# Point mutations in a nanobody against a bacterial antitoxin protein

The target is a bacterial antitoxin Xre/MbcA/ParS-like toxin-binding domain-containing protein.

Target sequence: MLSPFLESVLEPQKGWISPRLVAHALRMQLQELSAIVQVHRNTLTRHPESPEVQNRLGQVVRIINRAAAMVGGDSNRAVLWFRYEPLSGFDRKTAEQLVAAGHGDAVEAHLDMLIEGVYA

Starting nanobody, numbered sequentially rather than by an antibody scheme: QVQLVETGGGLVQPGGSLRLSCTASGFTSNIYSDNWVRQAPGKGLEWLSGIMELVGYISYADSVKGRFTISRDNAKNTLYLQMNSLQPDDTAVYFCARGRASDPGNPNIKYGYWGQGTQVTVSS

Predicted structure:
Amino acid sequence: MLSPFLESVLEPQKGWISPRLVAHALRMQLQELSAIVQVHRNTLTRHPESPEVQNRLGQVVRIINRAAAMVGGDSNRAVLWFRYEPLSGFDRKTAEQLVAAGHGDAVEAHLDMLIEGVYA
Amino acid sequence: QVQLVETGGGLVQPGGSLRLSCTASGFTSNIYSDNWVRQAPGKGLEWLSGIMELVGYISYADSVKGRFTISRDNAKNTLYLQMNSLQPDDTAVYFCARGRASDPGNPNIKYGYWGQGTQVTVSS
């Protein structure tokens, strides 16, 4: 059974990530989302199913879903974290800012470290 | 052109372990659910576990939770199922199946692509 967040961002019948639903879930305009994922707004609207769009949106969705799992499935809290929480060790940048700069892989590595930091 | 191939089945004693592999080829990078499904002799299909790699989602059927672990090596385009504490009622043909971004536990889900299956037999 999919998480409520994942259900909220997938096209119900088509099975791909919807740019409009992602923008809605993140409480932003589609043009703002296009800047974050580095895909032209027209490509997001005209070719949402393309591998480029799906891979770029997929990284954002994956980061938020992983963060939500760390806070008991609270997707609203994970979205706030993604957009507004400065990450230690990243010059006070948020996950959103790092993804927008092309550093989404660094955000994912950060999440890997937090998950593995179960020693405490 | 697209293909899913399972390997790693065989005969194992009760309480033993086995790791199944499913290698995908011919697919482009898209959002999919990768799933393990089994069919015991004379029985219907039973969904076991699914992973939506693109969005970092993993799910298990209650019957295998805690004993089976799904994982994926993206560099090798290979899906794994680690099966521990195997019992005779785990005897089945195990399939990997790839569907579009859908909940594997949803009874209305239809998988578009299937492997040929690999036999797992748990017997003394």

All structures and binding effects described here come from computational prediction, not from measurement.

1. The predicted outcome of mutating the binder's isoleucine 31 to glutamate is a loss of binding. In the starting design, which is the current lead, this CDR1 residue rests against the target's Trp16, Ile17 and Gln54. The mutant has no reliable bound pose, probably because a carboxylate is costly to strip of water beside a largely nonpolar patch.

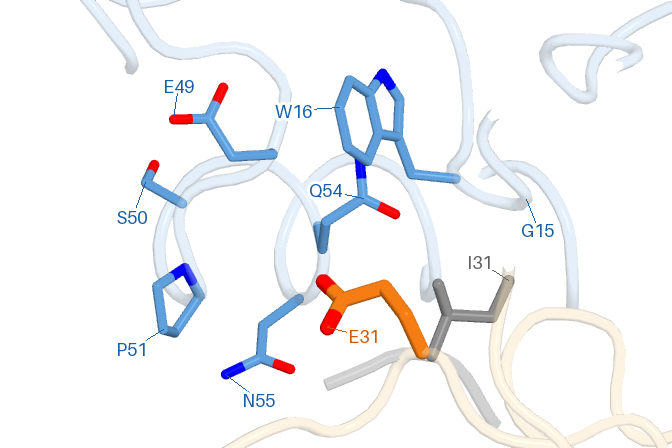
Isoleucine 31 (gray) to glutamate (orange), overlaid on the lead's pose, with target residues including Trp16, Glu49 and Gln54 in blue. These views use one predicted model apiece and draw its polar contacts as dashes; the text counts only contacts that most of the models share.

2. Changing isoleucine 31 to tyrosine in the binder is expected to lower affinity for the target. Tyrosine offers plenty of nonpolar surface for the target's Trp16 and Ile17, yet the mutant cannot be placed with confidence. Taken with glutamate, this suggests that the site prefers a compact aliphatic shape, and Ile31 stays.

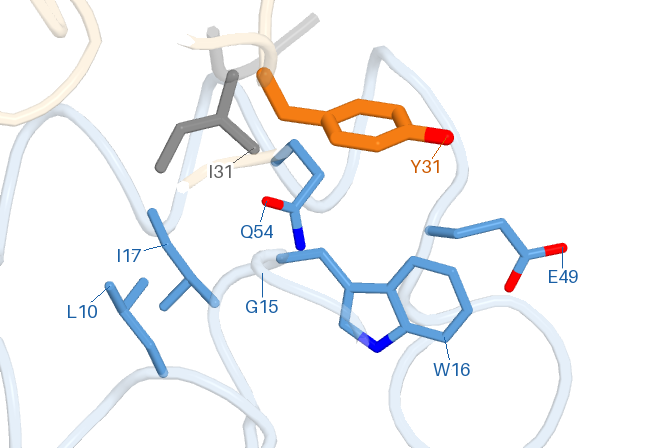
Isoleucine 31 to tyrosine, with the target's Trp16, Ile17 and Gln54.

3. Here is the call for serine 29 to phenylalanine: predicted binding is down. Ser29, in the binder's CDR1, makes no lasting contact with the target, and the mutant's position is uncertain, so contacts do not explain the loss. A bulky ring might disturb the loop that presents Ile31.

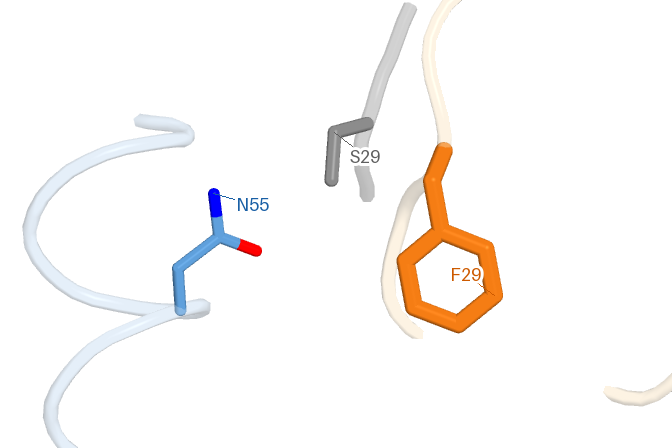
Serine 29 to phenylalanine, overlaid on the lead's pose, with the target's Asn55.

4. In the leucine 54 to valine mutant, the binder's modelled hold on the target is weaker. Leu54 of CDR2 lies against the target's helical residues Gln54 and Gly58, while its backbone hydrogen-bonds to target Arg62. No dependable complex emerges with valine. A glycine leaves room on a helix surface, and the shorter valine may not reach far enough to fill it.

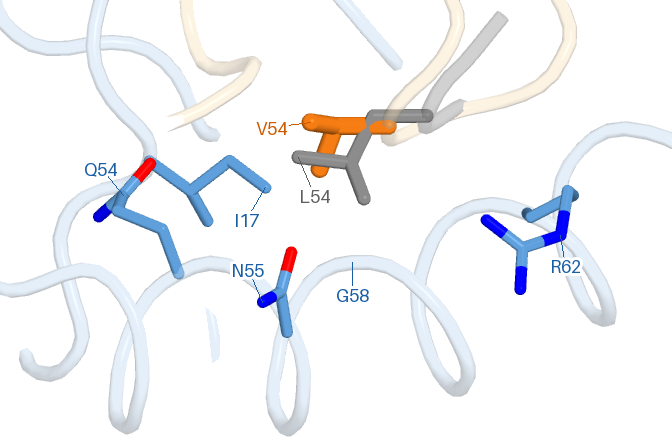
Leucine 54 to valine, with the target's Gln54, Gly58 and Arg62.

5. The computed outcome of valine 55 to isoleucine is a loss of binding to the target. The binder's Val55, also in CDR2, nestles against target Leu6 and Val61. Isoleucine keeps the branching and the hydrophobic character, but its binding mode is left unresolved. The space may be too snug for even one more carbon.

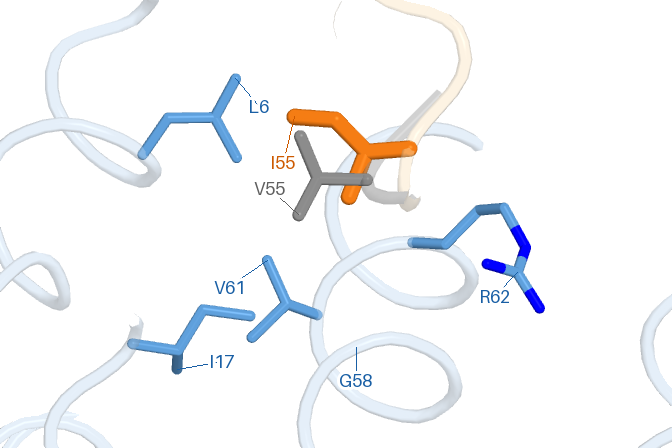
Valine 55 to isoleucine, with the target's Leu6, Ile17 and Val61.

6. Mutating aspartate 103 to isoleucine in the binder is expected to lower affinity. Asp103 sits in CDR3 without a consistent partner on the target, and the mutant gives no trustworthy pose from which to read a cause. Aspartate may help indirectly, by supporting the shape of the loop.

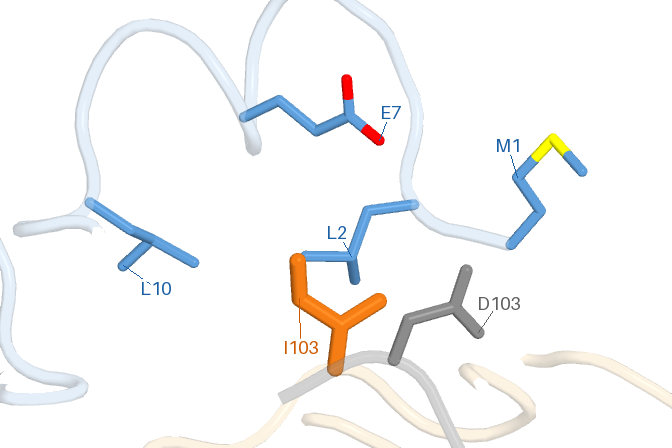
Aspartate 103 to isoleucine, overlaid on the lead's pose, with the target's Leu2, Glu7 and Leu10.

7. For valine 55 to tyrosine, the prediction is that binding goes down. Where the binder's valine fits against target Leu6 and Val61, tyrosine yields no convincing arrangement. If isoleucine is already too large for this space, a phenol ring would plausibly crowd it as well.

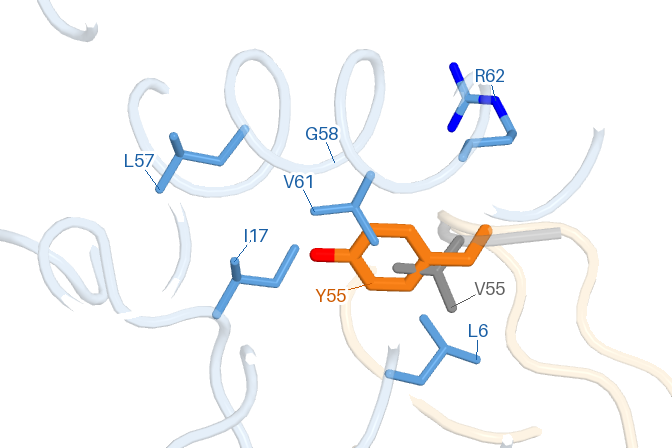
Valine 55 to tyrosine, overlaid on the lead's pose, with the target's Leu6, Leu57 and Val61.

8. In the alanine 101 to serine mutant, the binder's hold is predicted to be weaker. Ala101 of CDR3 touches the target's Leu10 and Gly15 and shares a backbone-to-backbone hydrogen bond with that glycine. Serine could in principle keep the bond, but the mutant does not settle into a clear pose. Its hydroxyl may be poorly satisfied beside the nonpolar leucine.

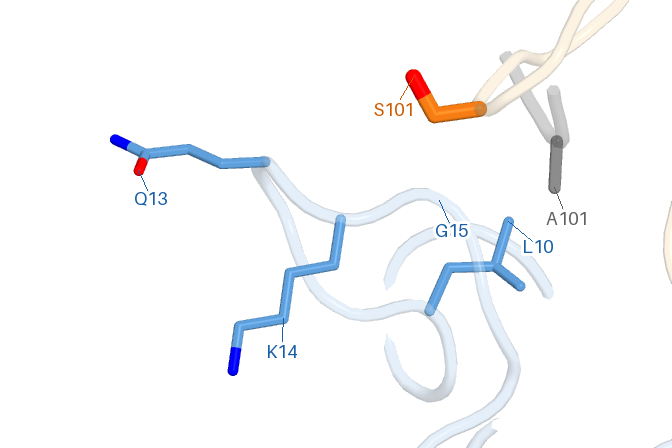
Alanine 101 to serine, overlaid on the lead's pose, with the target's Leu10 and Gly15.

9. The outcome of aspartate 103 to lysine is a predicted loss of binding. This reverses the charge of a binder residue that has no stable target contact, and the resulting complex is too uncertain to interpret. Since both a hydrophobic and a cationic replacement do worse, the loop may depend on aspartate's short side chain or its negative charge.

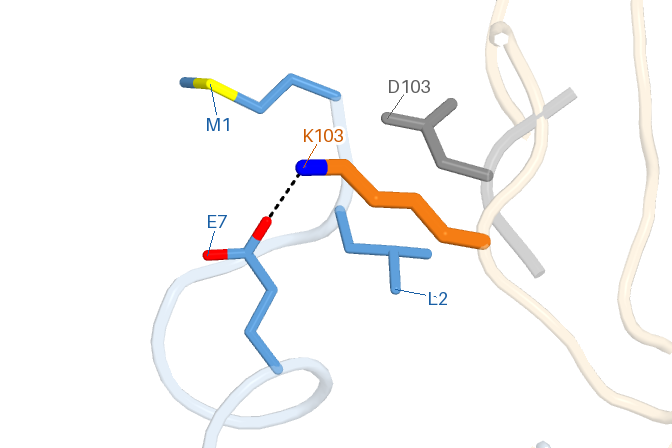
Aspartate 103 to lysine, with the target's Met1, Leu2 and Glu7.

10. Changing leucine 54 to asparagine in the binder is expected to reduce affinity. Asparagine is close to leucine in size and outline, yet the fit against target Gln54 and Gly58 gives way to an ill-defined complex. The likely lesson is that this helix face needs nonpolar character as well as a suitable shape.

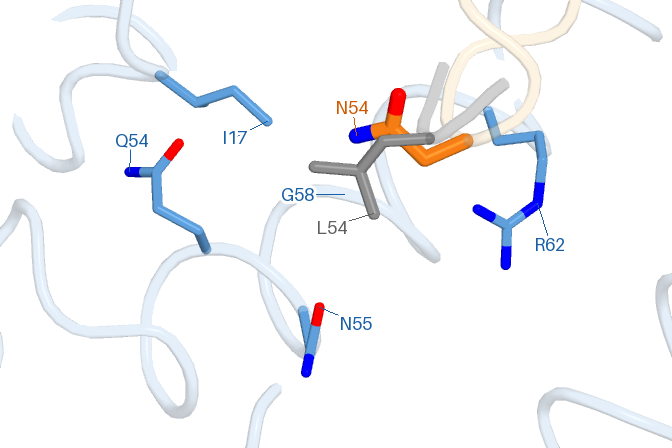
Leucine 54 to asparagine, overlaid on the lead's pose, with the target's Gln54, Asn55 and Gly58.

11. Here is the call for leucine 54 to tyrosine: computed binding is down. The binder's leucine sits close against the target helix at Gln54 and Gly58, whereas the mutant finds no secure placement. A long, rigid ring may hold CDR2 away from the helix, which could also strain the backbone hydrogen bond to target Arg62.

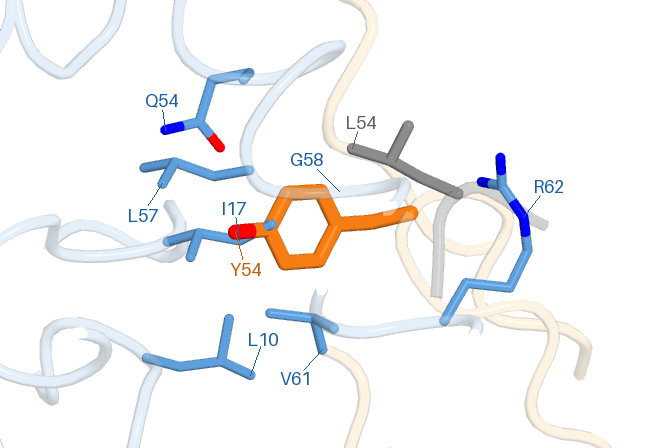
Leucine 54 to tyrosine, overlaid on the lead's pose, with the target's Ile17, Gln54 and Gly58.

12. With glycine 56 changed to threonine, the binder's predicted grip on the target is weaker. Gly56 in CDR2 hydrogen-bonds through its backbone to target Asn65, and the mutant's contacts cannot be assigned reliably. Glycine allows backbone angles that a beta-branched residue resists, so threonine may distort the turn. The starting design remains the current lead.

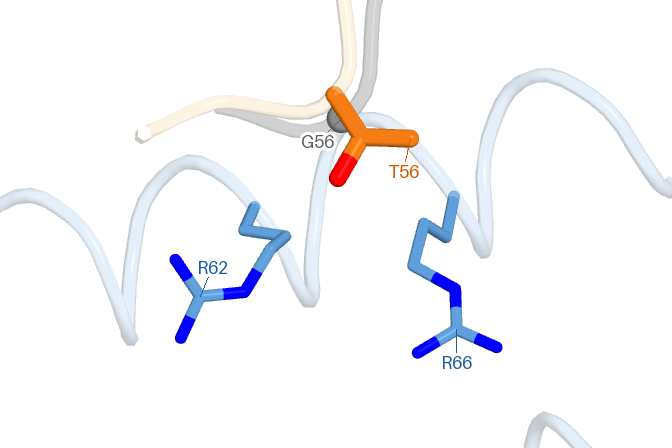
Glycine 56 to threonine, with the target's Arg62 and Arg66.

13. The predicted outcome of proline 104 to leucine is a large gain in binding. Pro104, in the binder's CDR3, has no persistent target contact. Leucine only grazes the target's Met1 and Leu2, and binder Ala101 loses its packing against target Gly15, so contacts alone hardly account for the size of the gain. Removing proline's backbone constraint may let the loop sit better while bringing a nonpolar side chain toward the target's N-terminus. This mutant becomes the current lead.

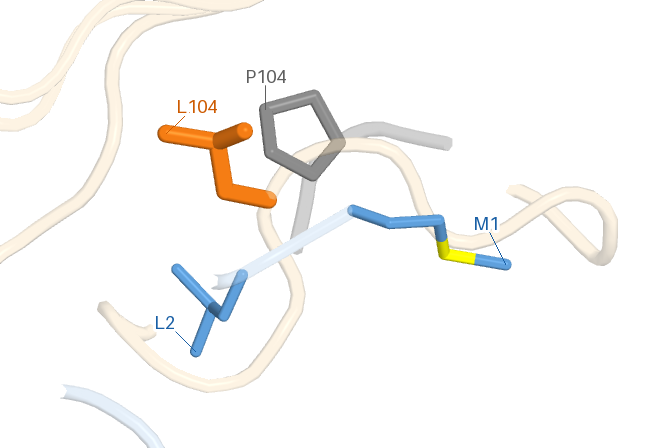
Proline 104 to leucine, with the target's Met1 and Leu2.

14. Mutating valine 55 to serine, in the binder now carrying Leu104, is expected to lower affinity sharply. Valine's methyl groups meet target Leu6 and Val61, while the serine mutant has no credible bound arrangement. A small polar side chain probably underfills this hydrophobic spot and offers its hydroxyl no partner. The current lead keeps Val55.

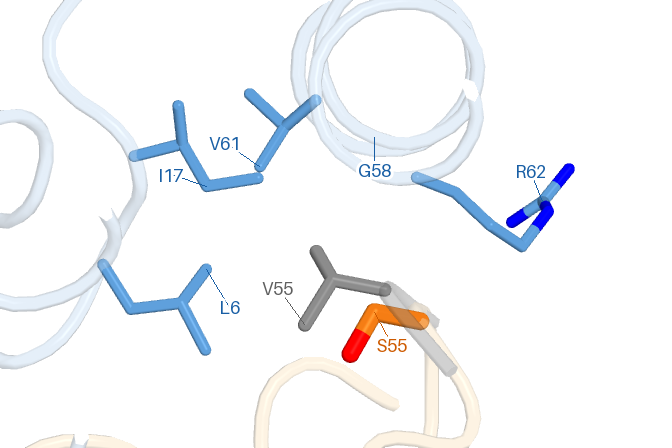
Valine 55 to serine, overlaid on the lead's pose, with the target's Leu6 and Val61.

15. For methionine 52 to isoleucine, the call is that predicted binding is up by a wide margin. Met52 of the binder's CDR2 brushes target Leu2 and Leu10, and isoleucine makes similarly light contact with Leu2 and Leu6. More changes elsewhere: the backbone of binder Val55 gains a hydrogen bond to target Asn65, binder Ser59 gains one to the backbone of target Met1, and binder Leu104 now settles against that methionine. The shorter, stiffer isoleucine may let the surrounding loops seat more closely. The mutant, with both Ile52 and Leu104, becomes the current lead.

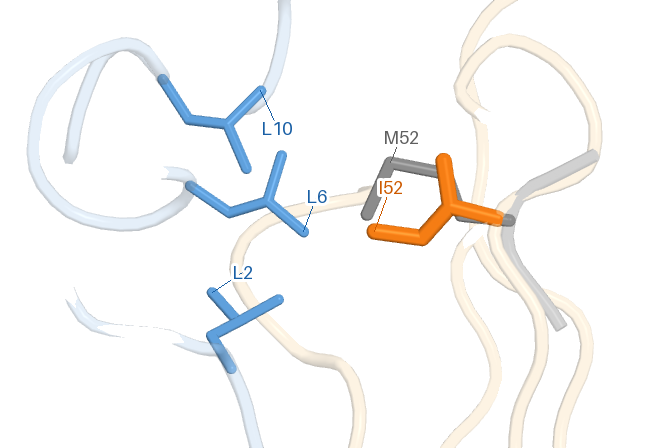
Methionine 52 to isoleucine, with the target's Leu2, Leu6 and Leu10.

16. In the leucine 54 to methionine mutant, the binder's computed hold is weaker than the current lead's. Methionine preserves the packing against target Gln54 and Gly58 and the backbone hydrogen bond to Arg62. However, Asn30 in the binder's CDR1 loses its packing against target Pro51, along with its hydrogen bonds to that proline's backbone and to target Asn55. The longer side chain may nudge the neighboring loop, a reason to look beyond the mutated residue. Leu54 is retained.

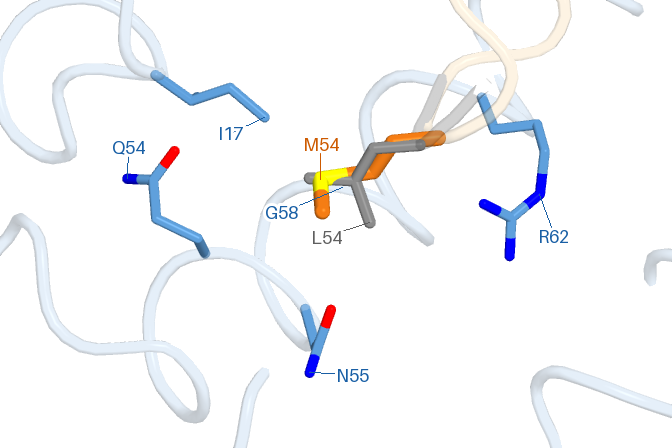
Leucine 54 to methionine, with the target's Gln54, Asn55, Gly58 and Arg62.

17. The modelled outcome of valine 55 to glycine is a large loss of binding. In the current lead, Val55 contacts target Leu6 and Val61 and hydrogen-bonds through its backbone to Asn65. With glycine, no well-defined complex is predicted. Removing the side chain likely leaves a hydrophobic gap and loosens CDR2, and the mutation is not carried forward.

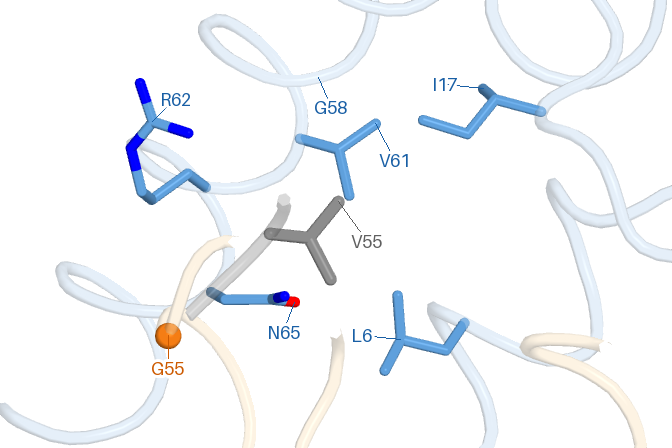
Valine 55 to glycine, overlaid on the lead's pose, with the target's Leu6, Val61 and Asn65.

The best design overall combines methionine 52 to isoleucine with proline 104 to leucine. It is predicted to bind far better than the starting nanobody, and its interface is modelled with confidence.

Final sequence: QVQLVETGGGLVQPGGSLRLSCTASGFTSNIYSDNWVRQAPGKGLEWLSGIIELVGYISYADSVKGRFTISRDNAKNTLYLQMNSLQPDDTAVYFCARGRASDLGNPNIKYGYWGQGTQVTVSS

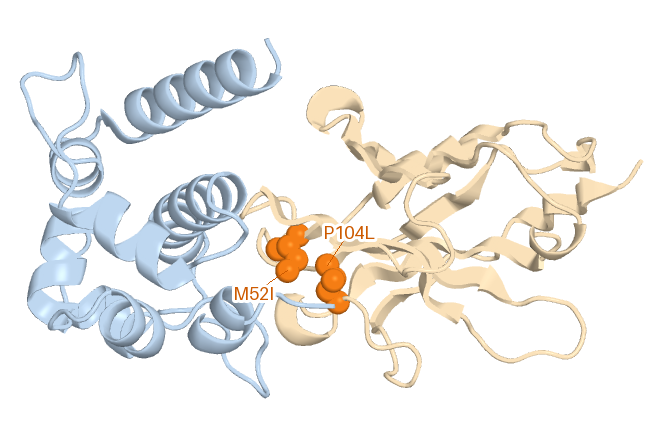
The whole final complex, with the target in pale blue, the binder in pale orange and the changed side chains, Ile52 and Leu104, as orange spheres.

Against this target, the predictions favor a core of closely fitted aliphatic side chains. The binder's Ile31 covers target Trp16, Ile17 and Gln54, its Leu54 lies on the helix at target Gln54 and Gly58, and its Val55 meets target Leu6 and Val61. The small, nonpolar Ala101 joins Ser102 of CDR3 against target Leu10. Near the target's N-terminus, isoleucine is preferred to methionine at binder position 52, apparently for its effect on other contacts, and leucine to proline at 104, where it ends up resting against target Met1 and Leu2.

Hydrogen bonds surround this core in the final model. The binder's Asn30 bonds to the target backbone at Pro51, Tyr57 at Met1 and Ser3, Ser59 at Met1, and Arg100 at Gln13, although no mutant tests these four side chains. Asn30 also reaches target Asn55, Tyr57 leans on target Leu2, Ser3 and Leu6, and the CDR2 backbone engages target Arg62 and Asn65.

The predictions disfavor polar or aromatic replacements at binder positions 31, 54 and 55, and even modest changes in size or shape at 54 and 55. They also argue against a hydroxyl at 101 and a branched residue such as threonine in place of Gly56. Ser29 and Asp103 fare better than the replacements tried, so a binder residue without a steady target contact should not be assumed free to change.